# Mutational analysis of a minibinder against a Hymenobacter response regulator

Target, a DNA-binding response regulator from Hymenobacter: MTLPYRLVIIEDDPTVRELLHDYLGRQPELACVLVADSAEALLAWLPDAVQPPQLILLDIHLPGRSGLDILPRLRQLAPTAEVVMQTVFEDSASIFEALRRGASGYLLKSTPLPALKAALLEVMQGGAPMSRAVARQVLAHFRPRPLAPSAVLTEREQEIVQNLVAGLSEKQVAQQLGISVQTVHSHSKSIYRKLHVSSRSELLNSLR

Starting minibinder, 70 residues: SEDEELRAEVAAAVEDLIERIRRGEPVTAFEVKLASFLANQLLPGKPRNEKLLREFEEVAAEFYARLARQ

Predicted starting complex, target first:
């Protein structure tokens, strides 16, 4: 863990690129070894690098090849480099693909420059920085997508779900179906498991 | 605070994933990777969350061991 860390900046917007280079290049903990406007420039530079980069700040949405597209190749060419992705939008598909392809962090471009520096240094300490908005997008992945209940649930379970969606309490469902409240509760737990929710609240939200 | 709420949501998601793995429910390697990513970033700092992180690491290791045997 030897300072300064060798940093690459890939950003297509010349105003943003200059701002990033000016700020981060003044930091004693960092040494900007490449500042470029394309994924192609990074890929062409890597074989000729005197030393491998330690950090790569990579815009996900670049003209030409996207930052997402080159992540697998970056893992091959610079396996020890930590890649932090930046984006304007919280596009959940892009976030998941970046993390799947080995990104070390995922930040919004709106992240203030001092927080960006802190996030880059955190990665070198073994952290995995992500903005709160990106973290919430990742958390949403753990909620089951709505399923057609008929494809997964038994006929009895479908009846219970229909009554819960209609606003009935478990007691009211039990009365409606002529079964005990305990039986409704047991079916509800099976429904939650099959639909990958953990509460009535989540169930109802998942079916909307 | 917003940070405390987010950490609590991450803890709950990690706890839920542990239970799903233990019950033998369908869980993908990608879900385990995402949970590991969130947990390592957001859980350190409090003893309860540190215990949860260690528990998750053990469960994830068993998950990957089972996956490798397929």
């Amino acid at each position: 863990m030897t300072l300064p860390y060798r940093l690459v900046i890939i950003e297509d917007d010349p105003t943003v690129r200059e701002l990033l280079h000016d700020y981060l290049g003044r930091q004693p903990e960092l040494a900007c070894v490449l500042v470029a406007d394309s994924a192609e420039a990074l890929l062409a530079w890597l074989p000729d690098a005197v030393q491998p980069p330690q950090l790569i700040l990579l815009d996900i949405h670049l003209p030409g090849r996207s930052g997402l597209d080159i992540l697998p190749r970056l893992r091959q060419l610079a396996p020890t480099a930590e890649v932090v992705m930046q984006t304007v939008f919280e596009d959940s598909a892009s976030i998941f693909e970046a993390l799947r392809r080995g990104a070390s962090g995922y930040l919004l471009k709106s992240t203030p420059l001092p927080a960006l520096k802190a996030a880059l240094l955190e990665v070198m300490q073994g952290g995995a920085p992500m903005s709160r908005a990106v973290a919430r997008q990742v958390l949403a992945h753990f909620r089951p997508r709505p399923l057609a209940p008929s494809a997964v649930l038994t006929e009895r379970e479908q009846e219970i779900v229909q009554n819960l969606v209609a606003g009935l309490s478990e007691k009211q469902v039990a009365q409606q179906l002529g079964i005990s409240v305990q039986t409704v509760h047991s079916h509800s737990k099976s429904i939650y498991r099959k639909l990958h929710v953990s509460s009535r609240s989540e169930l109802l939200n998942s079916l909307r | 605070s917003e940070d405390e709420e987010l950490r609590a949501e991450v803890a709950a998601a990690v706890e839920d994933l542990i239970e799903r793995i233990r019950r033998g429910e369908p869980v993908t390697a990608f879900e385990v990777k995402l949970a590991s990513f969130l947990a390592n970033q957001l859980l350190p700092g409090k003893p309860r969350n540190e215990k949860l992180l260690r528990e998750f690491e053990e469960v994830a290791a068993e998950f990957y061991a089972r996956l490798a045997r397929q």

The target site combines hydrophobic helix residues (Phe96, Leu99, Ala135, Val138, Leu139, Phe142) with His141, several arginines and a loop that includes Gly126, Ala128 and Met130. All structures and outcomes here are computed, so every effect on binding is a prediction rather than a measurement.

Each variant is compared with its parent, the best design so far. The starting design has no reliable placement on the target, so its contacts cannot be assigned.

## 1. A35E

A35E puts an acid in place of a small alanine in binder helix 2. The variant is predicted to bind worse and is dropped. Its placement remains uncertain, leaving open whether size or charge is responsible.

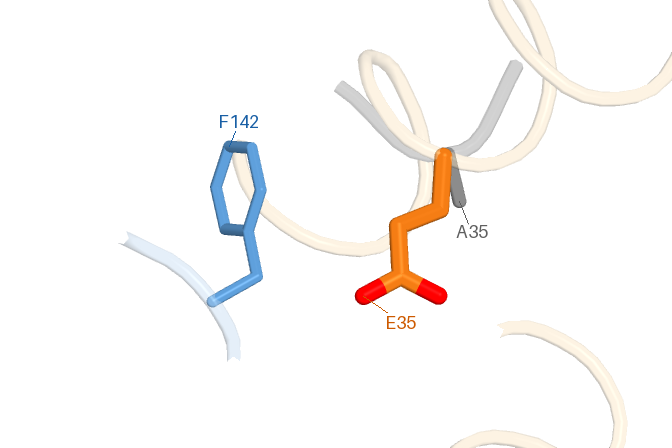
A35E is shown with target Phe142, with the old side chain gray, the new one orange and the target's residues blue. Only one of the repeated predictions is pictured each time, with dashes for its possible hydrogen bonds; the text goes by what most predictions agree on, which may be fewer bonds.

## 2. K33W

K33W exchanges a flexible, charged lysine in helix 2 for a bulky aromatic residue. It scores below the parent. No dependable binding geometry emerges to explain the loss.

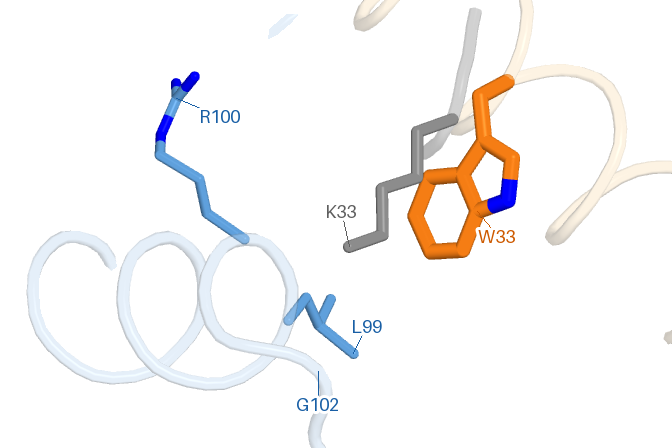
K33W is shown with target Leu99, Arg100 and Gly102.

## 3. E2Q and K33V

E2Q neutralizes an acid in helix 1, while K33V installs a short, branched hydrophobic side chain. The pair is computed to be unfavorable. Contacts remain undefined, and the two effects cannot be separated.

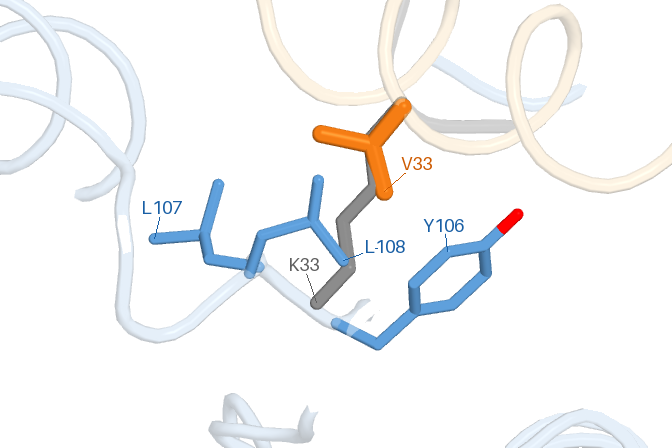
K33V is shown with target Tyr106, Leu107 and Leu108, with the parent overlaid on the variant's pose.

## 4. L6E

L6E replaces a hydrophobic leucine in helix 1 with glutamate. Predicted binding is worse. Losing nonpolar surface may be the cause, although neither design is placed well enough to tell.

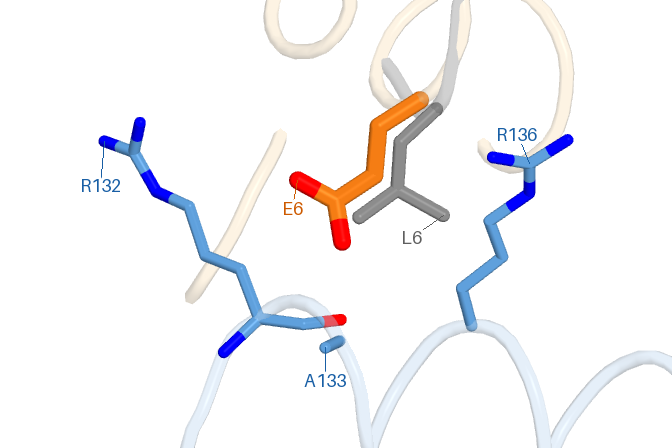
L6E is shown with target Arg132, Ala133 and Arg136, with the parent overlaid on the variant's pose.

## 5. V10A

V10A trims a helix 1 valine to alanine. The variant scores about level with the parent and is not kept. How it sits on the target is still unresolved.

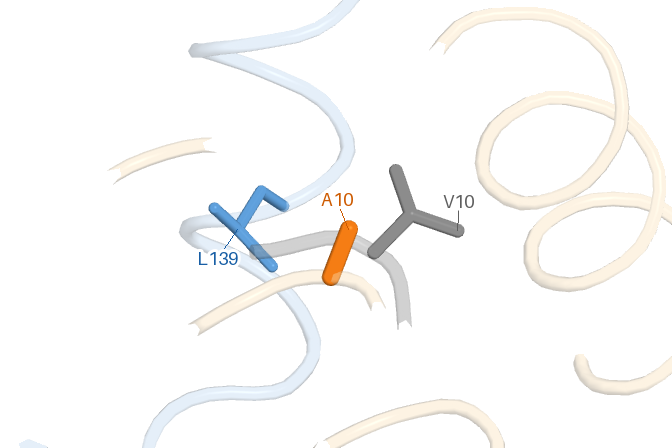
V10A is shown with target Leu139.

## 6. F30D and L38F

In helix 2, F30D trades an aromatic ring for an acid, and L38F enlarges a hydrophobic side chain. Together they score below the parent. Either could be responsible, and there are no trustworthy contacts to consult.

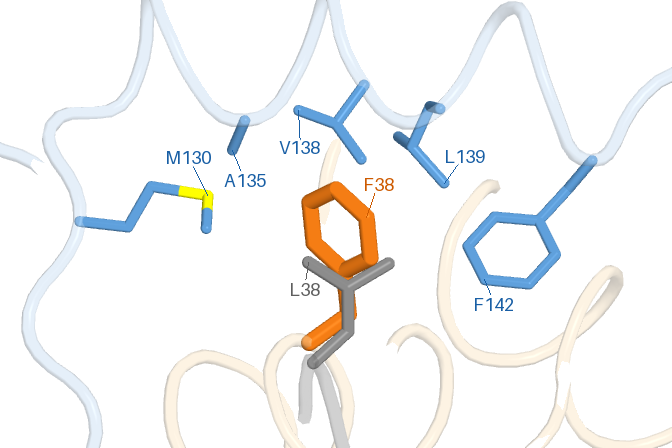
L38F is shown with target Met130, Ala135, Val138, Leu139 and Phe142.

## 7. D16Q, F30H, L34Y and F37Q

D16Q removes a charge from helix 1, while F30H, L34Y and F37Q make helix 2 more polar. The combination is predicted to bind worse, so the starting design remains the parent. Erosion of a hydrophobic face is plausible, but the pose is again uncertain.

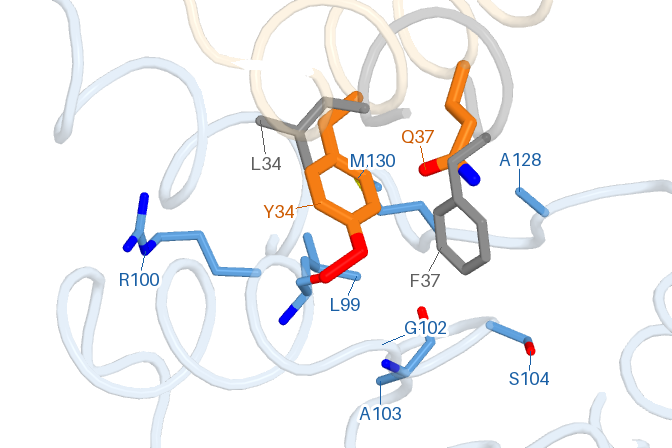
L34Y and F37Q are shown with target residues including Leu99, Arg100, Ser104, Ala128 and Met130.

## 8. N40K

N40K replaces a helix 2 asparagine with a longer, positively charged lysine. The mutation is computed to be favorable and is carried forward. The binder now adopts a well-defined pose, yet Lys40 only grazes target Gly126, a contact too slight to explain the gain.

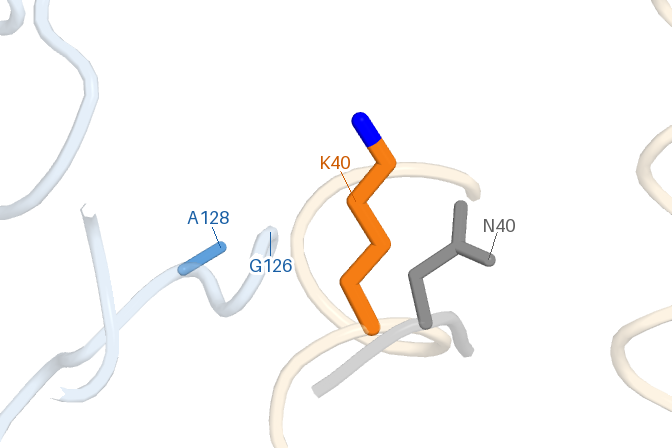
N40K is shown with target Gly126 and Ala128.

## 9. L6D

L6D substitutes aspartate for binder Leu6, which rests against target Arg132 and Arg136. The variant scores below the parent, and its placement becomes unreliable. Together with L6E, this suggests that position 6 needs nonpolar contact with the arginines' hydrocarbon stems more than an opposing charge.

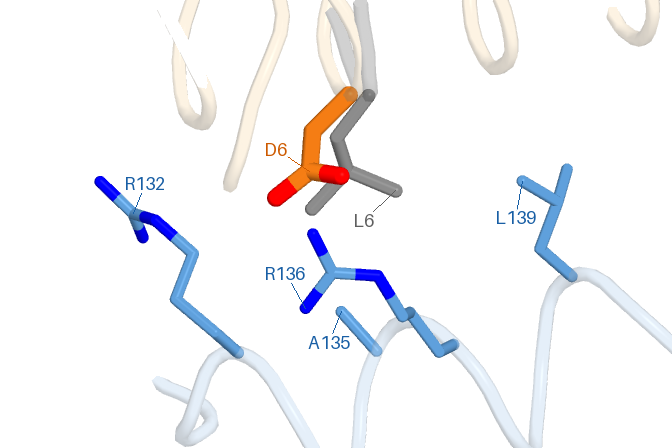
L6D is shown with target Arg132, Ala135, Arg136 and Leu139, with the variant overlaid on the parent's pose.

## 10. L6F and E31D

L6F enlarges the leucine lying against target Arg132 and Arg136. E31D shortens a helix 2 glutamate that only brushes target His141 and Phe142. The variant is predicted to bind better and becomes the parent.

Binder Phe6 adds contact with target Ala135, and Asp31 hydrogen-bonds to target His141. Binder Lys40 and Gln41 gain hydrogen bonds to the target backbone at Gly126 and Ala128, respectively, while Leu38 loses contact with target Ala135 and Gln41 with target Pro129. Broader packing and added hydrogen bonds may both contribute, but this variant isolates neither mutation.

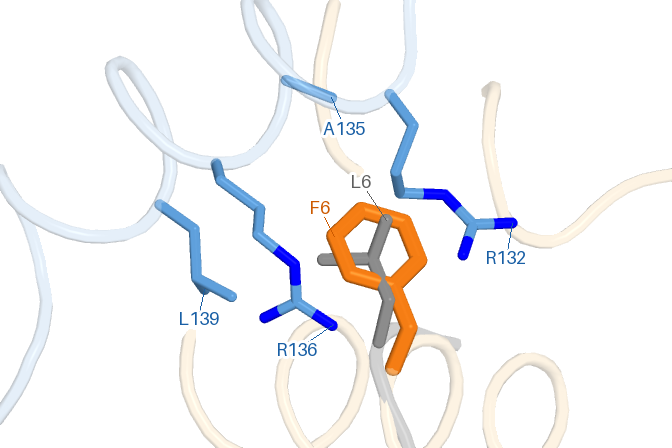
L6F is shown with target Arg132, Ala135, Arg136 and Leu139.

## 11. A13T and Q41S

A13T enlarges a helix 1 alanine that scarcely reaches target Leu139 and Phe142. Q41S shortens the helix 2 glutamine bonded to the backbone of target Ala128. Predicted binding is essentially unchanged, and the parent stays.

Binder Thr13 settles against target Leu139 and Phe142, and binder Val10 also meets Leu139. However, Ser41 makes only marginal contacts, binder Glu9 loses its salt bridge to target Arg136, and Lys40 loses its hydrogen bond. The gains and losses may cancel.

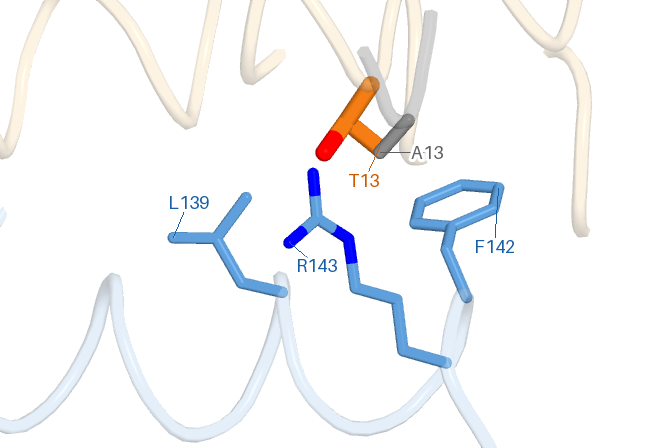
A13T is shown with target Leu139, Phe142 and Arg143.

## 12. K33L

K33L puts leucine in place of a lysine that lightly touches target Leu99. It scores above the parent and is retained.

Binder Leu33 only skims target Leu99 and Arg100, while binder Gln41 gains packing against target Met130. Removing a positive charge near Arg100 may help, but tryptophan and valine (with E2Q) also removed it and were unfavorable in the starting design. Leucine's moderate size and good helix propensity, or the changed parent, may make the difference.

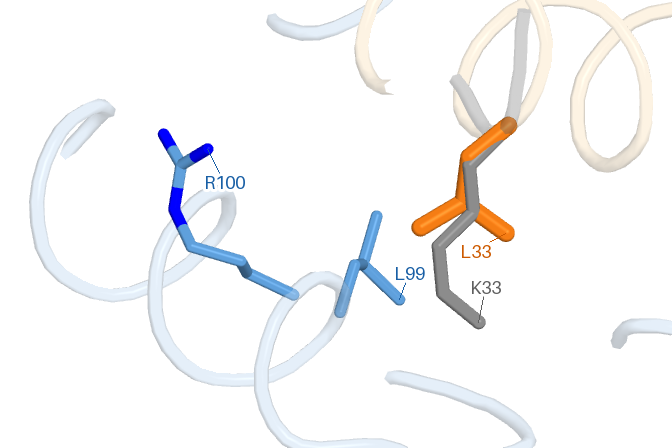
K33L is shown with target Leu99 and Arg100.

## 13. A13T

A13T now appears alone, replacing the alanine at the fringe of target Leu139 and Phe142. It is computed to be neutral and is not adopted. Thr13 again lies against both residues and binder Val10 reaches Leu139, but binder Ala35 loses contact with target Phe142. Packing seems to be redistributed without net benefit.

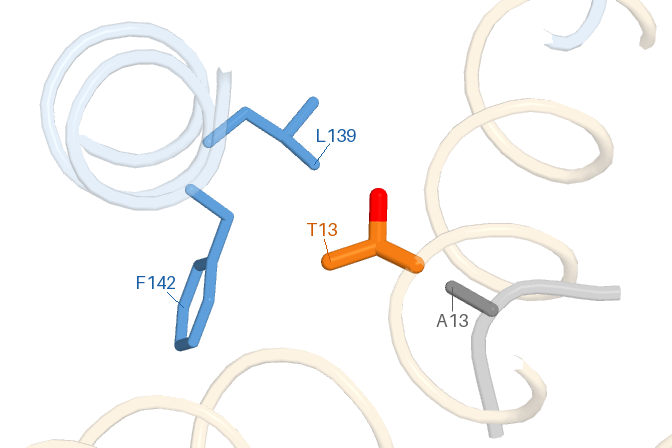
A13T is shown with target Leu139 and Phe142.

## 14. F6L and F37Y

F6L removes the ring that now spans target Arg132, Ala135, Arg136 and Leu139. F37Y adds a hydroxyl to a helix 2 ring seated against target Leu99, Ser104, Ala128 and Met130. The variant is predicted to bind far worse.

Binder Leu6 retains only target Arg136, and Gln41 loses target Met130. Binder Tyr37 hydrogen-bonds to the target backbone at Leu99 and Ala103, and Glu2 gains a salt bridge to target Arg132. These polar additions apparently fail to offset the lost packing, although either mutation could carry the penalty.

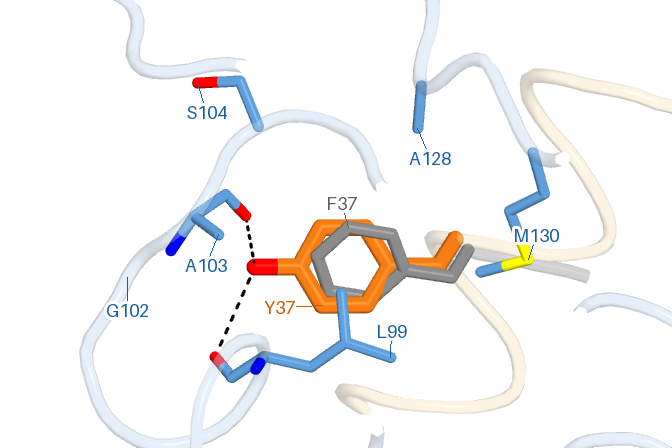
F37Y is shown with target residues including Leu99, Ala103, Ala128 and Met130, with the parent overlaid on the variant's pose.

## 15. F6L

F6L alone replaces the phenylalanine covering target Arg132, Ala135, Arg136 and Leu139. It scores far below the parent.

Leu6 again keeps only target Arg136. Binder Lys40 and Gln41 lose contacts with the target loop, while Ala13 and Leu38 gain packing on the target helix. The broad ring probably helps seat the whole binder. F6L thus suffices for a large predicted loss, leaving the effect of F37Y unresolved.

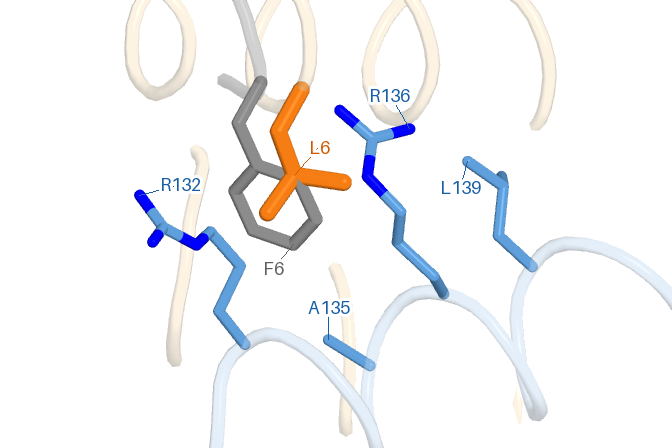
F6L is shown with target Arg132, Ala135, Arg136 and Leu139.

## 16. D3E, A13T, Q41S and P44R

D3E lengthens a helix 1 aspartate salt-bridged to target Arg132, and A13T enlarges the alanine near target Leu139 and Phe142. Q41S shortens the glutamine contacting target Ala128 and Met130, while P44R replaces a loop proline that has no persistent target contact. The combination is computed to be favorable, and all four mutations are kept.

Binder Arg44 hydrogen-bonds to the backbone of target Gln125 and lies against Gly126. Ser41 preserves the bond to target Ala128, Thr13 and Val10 pack as in earlier A13T variants, and Phe37 reaches target Ala103. The salt bridges to target Arg132 and Arg136 disappear, as do binder Lys40's hydrogen bond and Ala35's contact with target Phe142. Because A13T was neutral alone and with Q41S, Arg44 is a plausible source of the gain, but no variant isolates it.

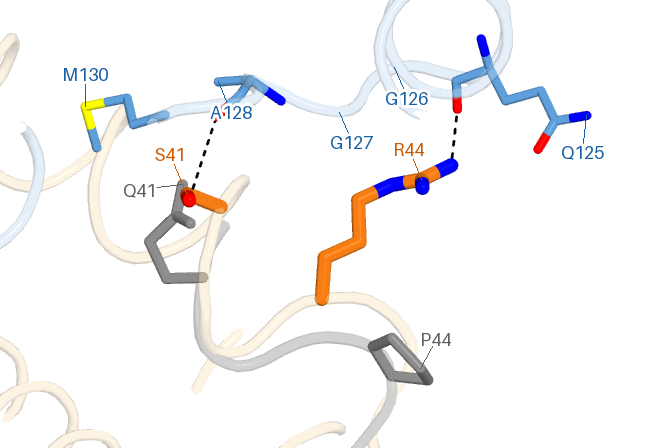
Q41S and P44R are shown with target Gln125, Gly126, Gly127, Ala128 and Met130.

## Final design and target preferences

The best design is variant 16: SEEEEFRAEVAATVEDLIERIRRGEPVTAFDVLLASFLAKSLLRGKPRNEKLLREFEEVAAEFYARLARQ

It carries D3E, L6F, A13T, E31D, K33L, N40K, Q41S and P44R. It is predicted to bind far better than the starting design, with a confidently modelled interface.

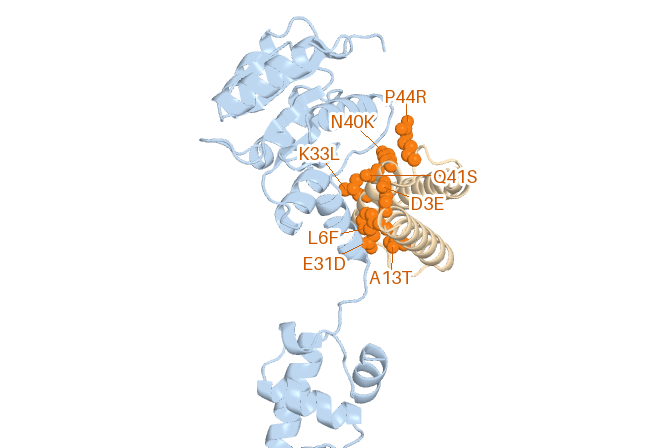
The final complex shows the target in pale blue and the binder in pale orange, with side chains that differ from the start as orange spheres.

The predictions favor a hydrophobic face across binder helices 1 and 2. The clearest preference is for phenylalanine at position 6, covering target Arg132, Ala135, Arg136 and Leu139. Binder Val10, Thr13, Leu34 and Leu38 supply nonpolar surface around target Leu139 and Phe142. The ring of binder Phe30 meets target Phe96 and Arg100, and that of Phe37 meets target Leu99 and nearby loops. At the margin, leucine is favored at position 33.

Around this core, the favored design uses binder Asp31 to hydrogen-bond with target His141 and Glu9 to pair with target Arg143. Long side chains at binder positions 40 and 44 lie along the target loop, while Ser41 and Arg44 bond to the target backbone.

The predictions argue against acids or a return to leucine at position 6 and, less clearly, against Trp33, Glu35 or combined polar substitutions on helix 2's hydrophobic face. Added hydrogen bonds and salt bridges are not predicted to replace good aromatic packing at position 6.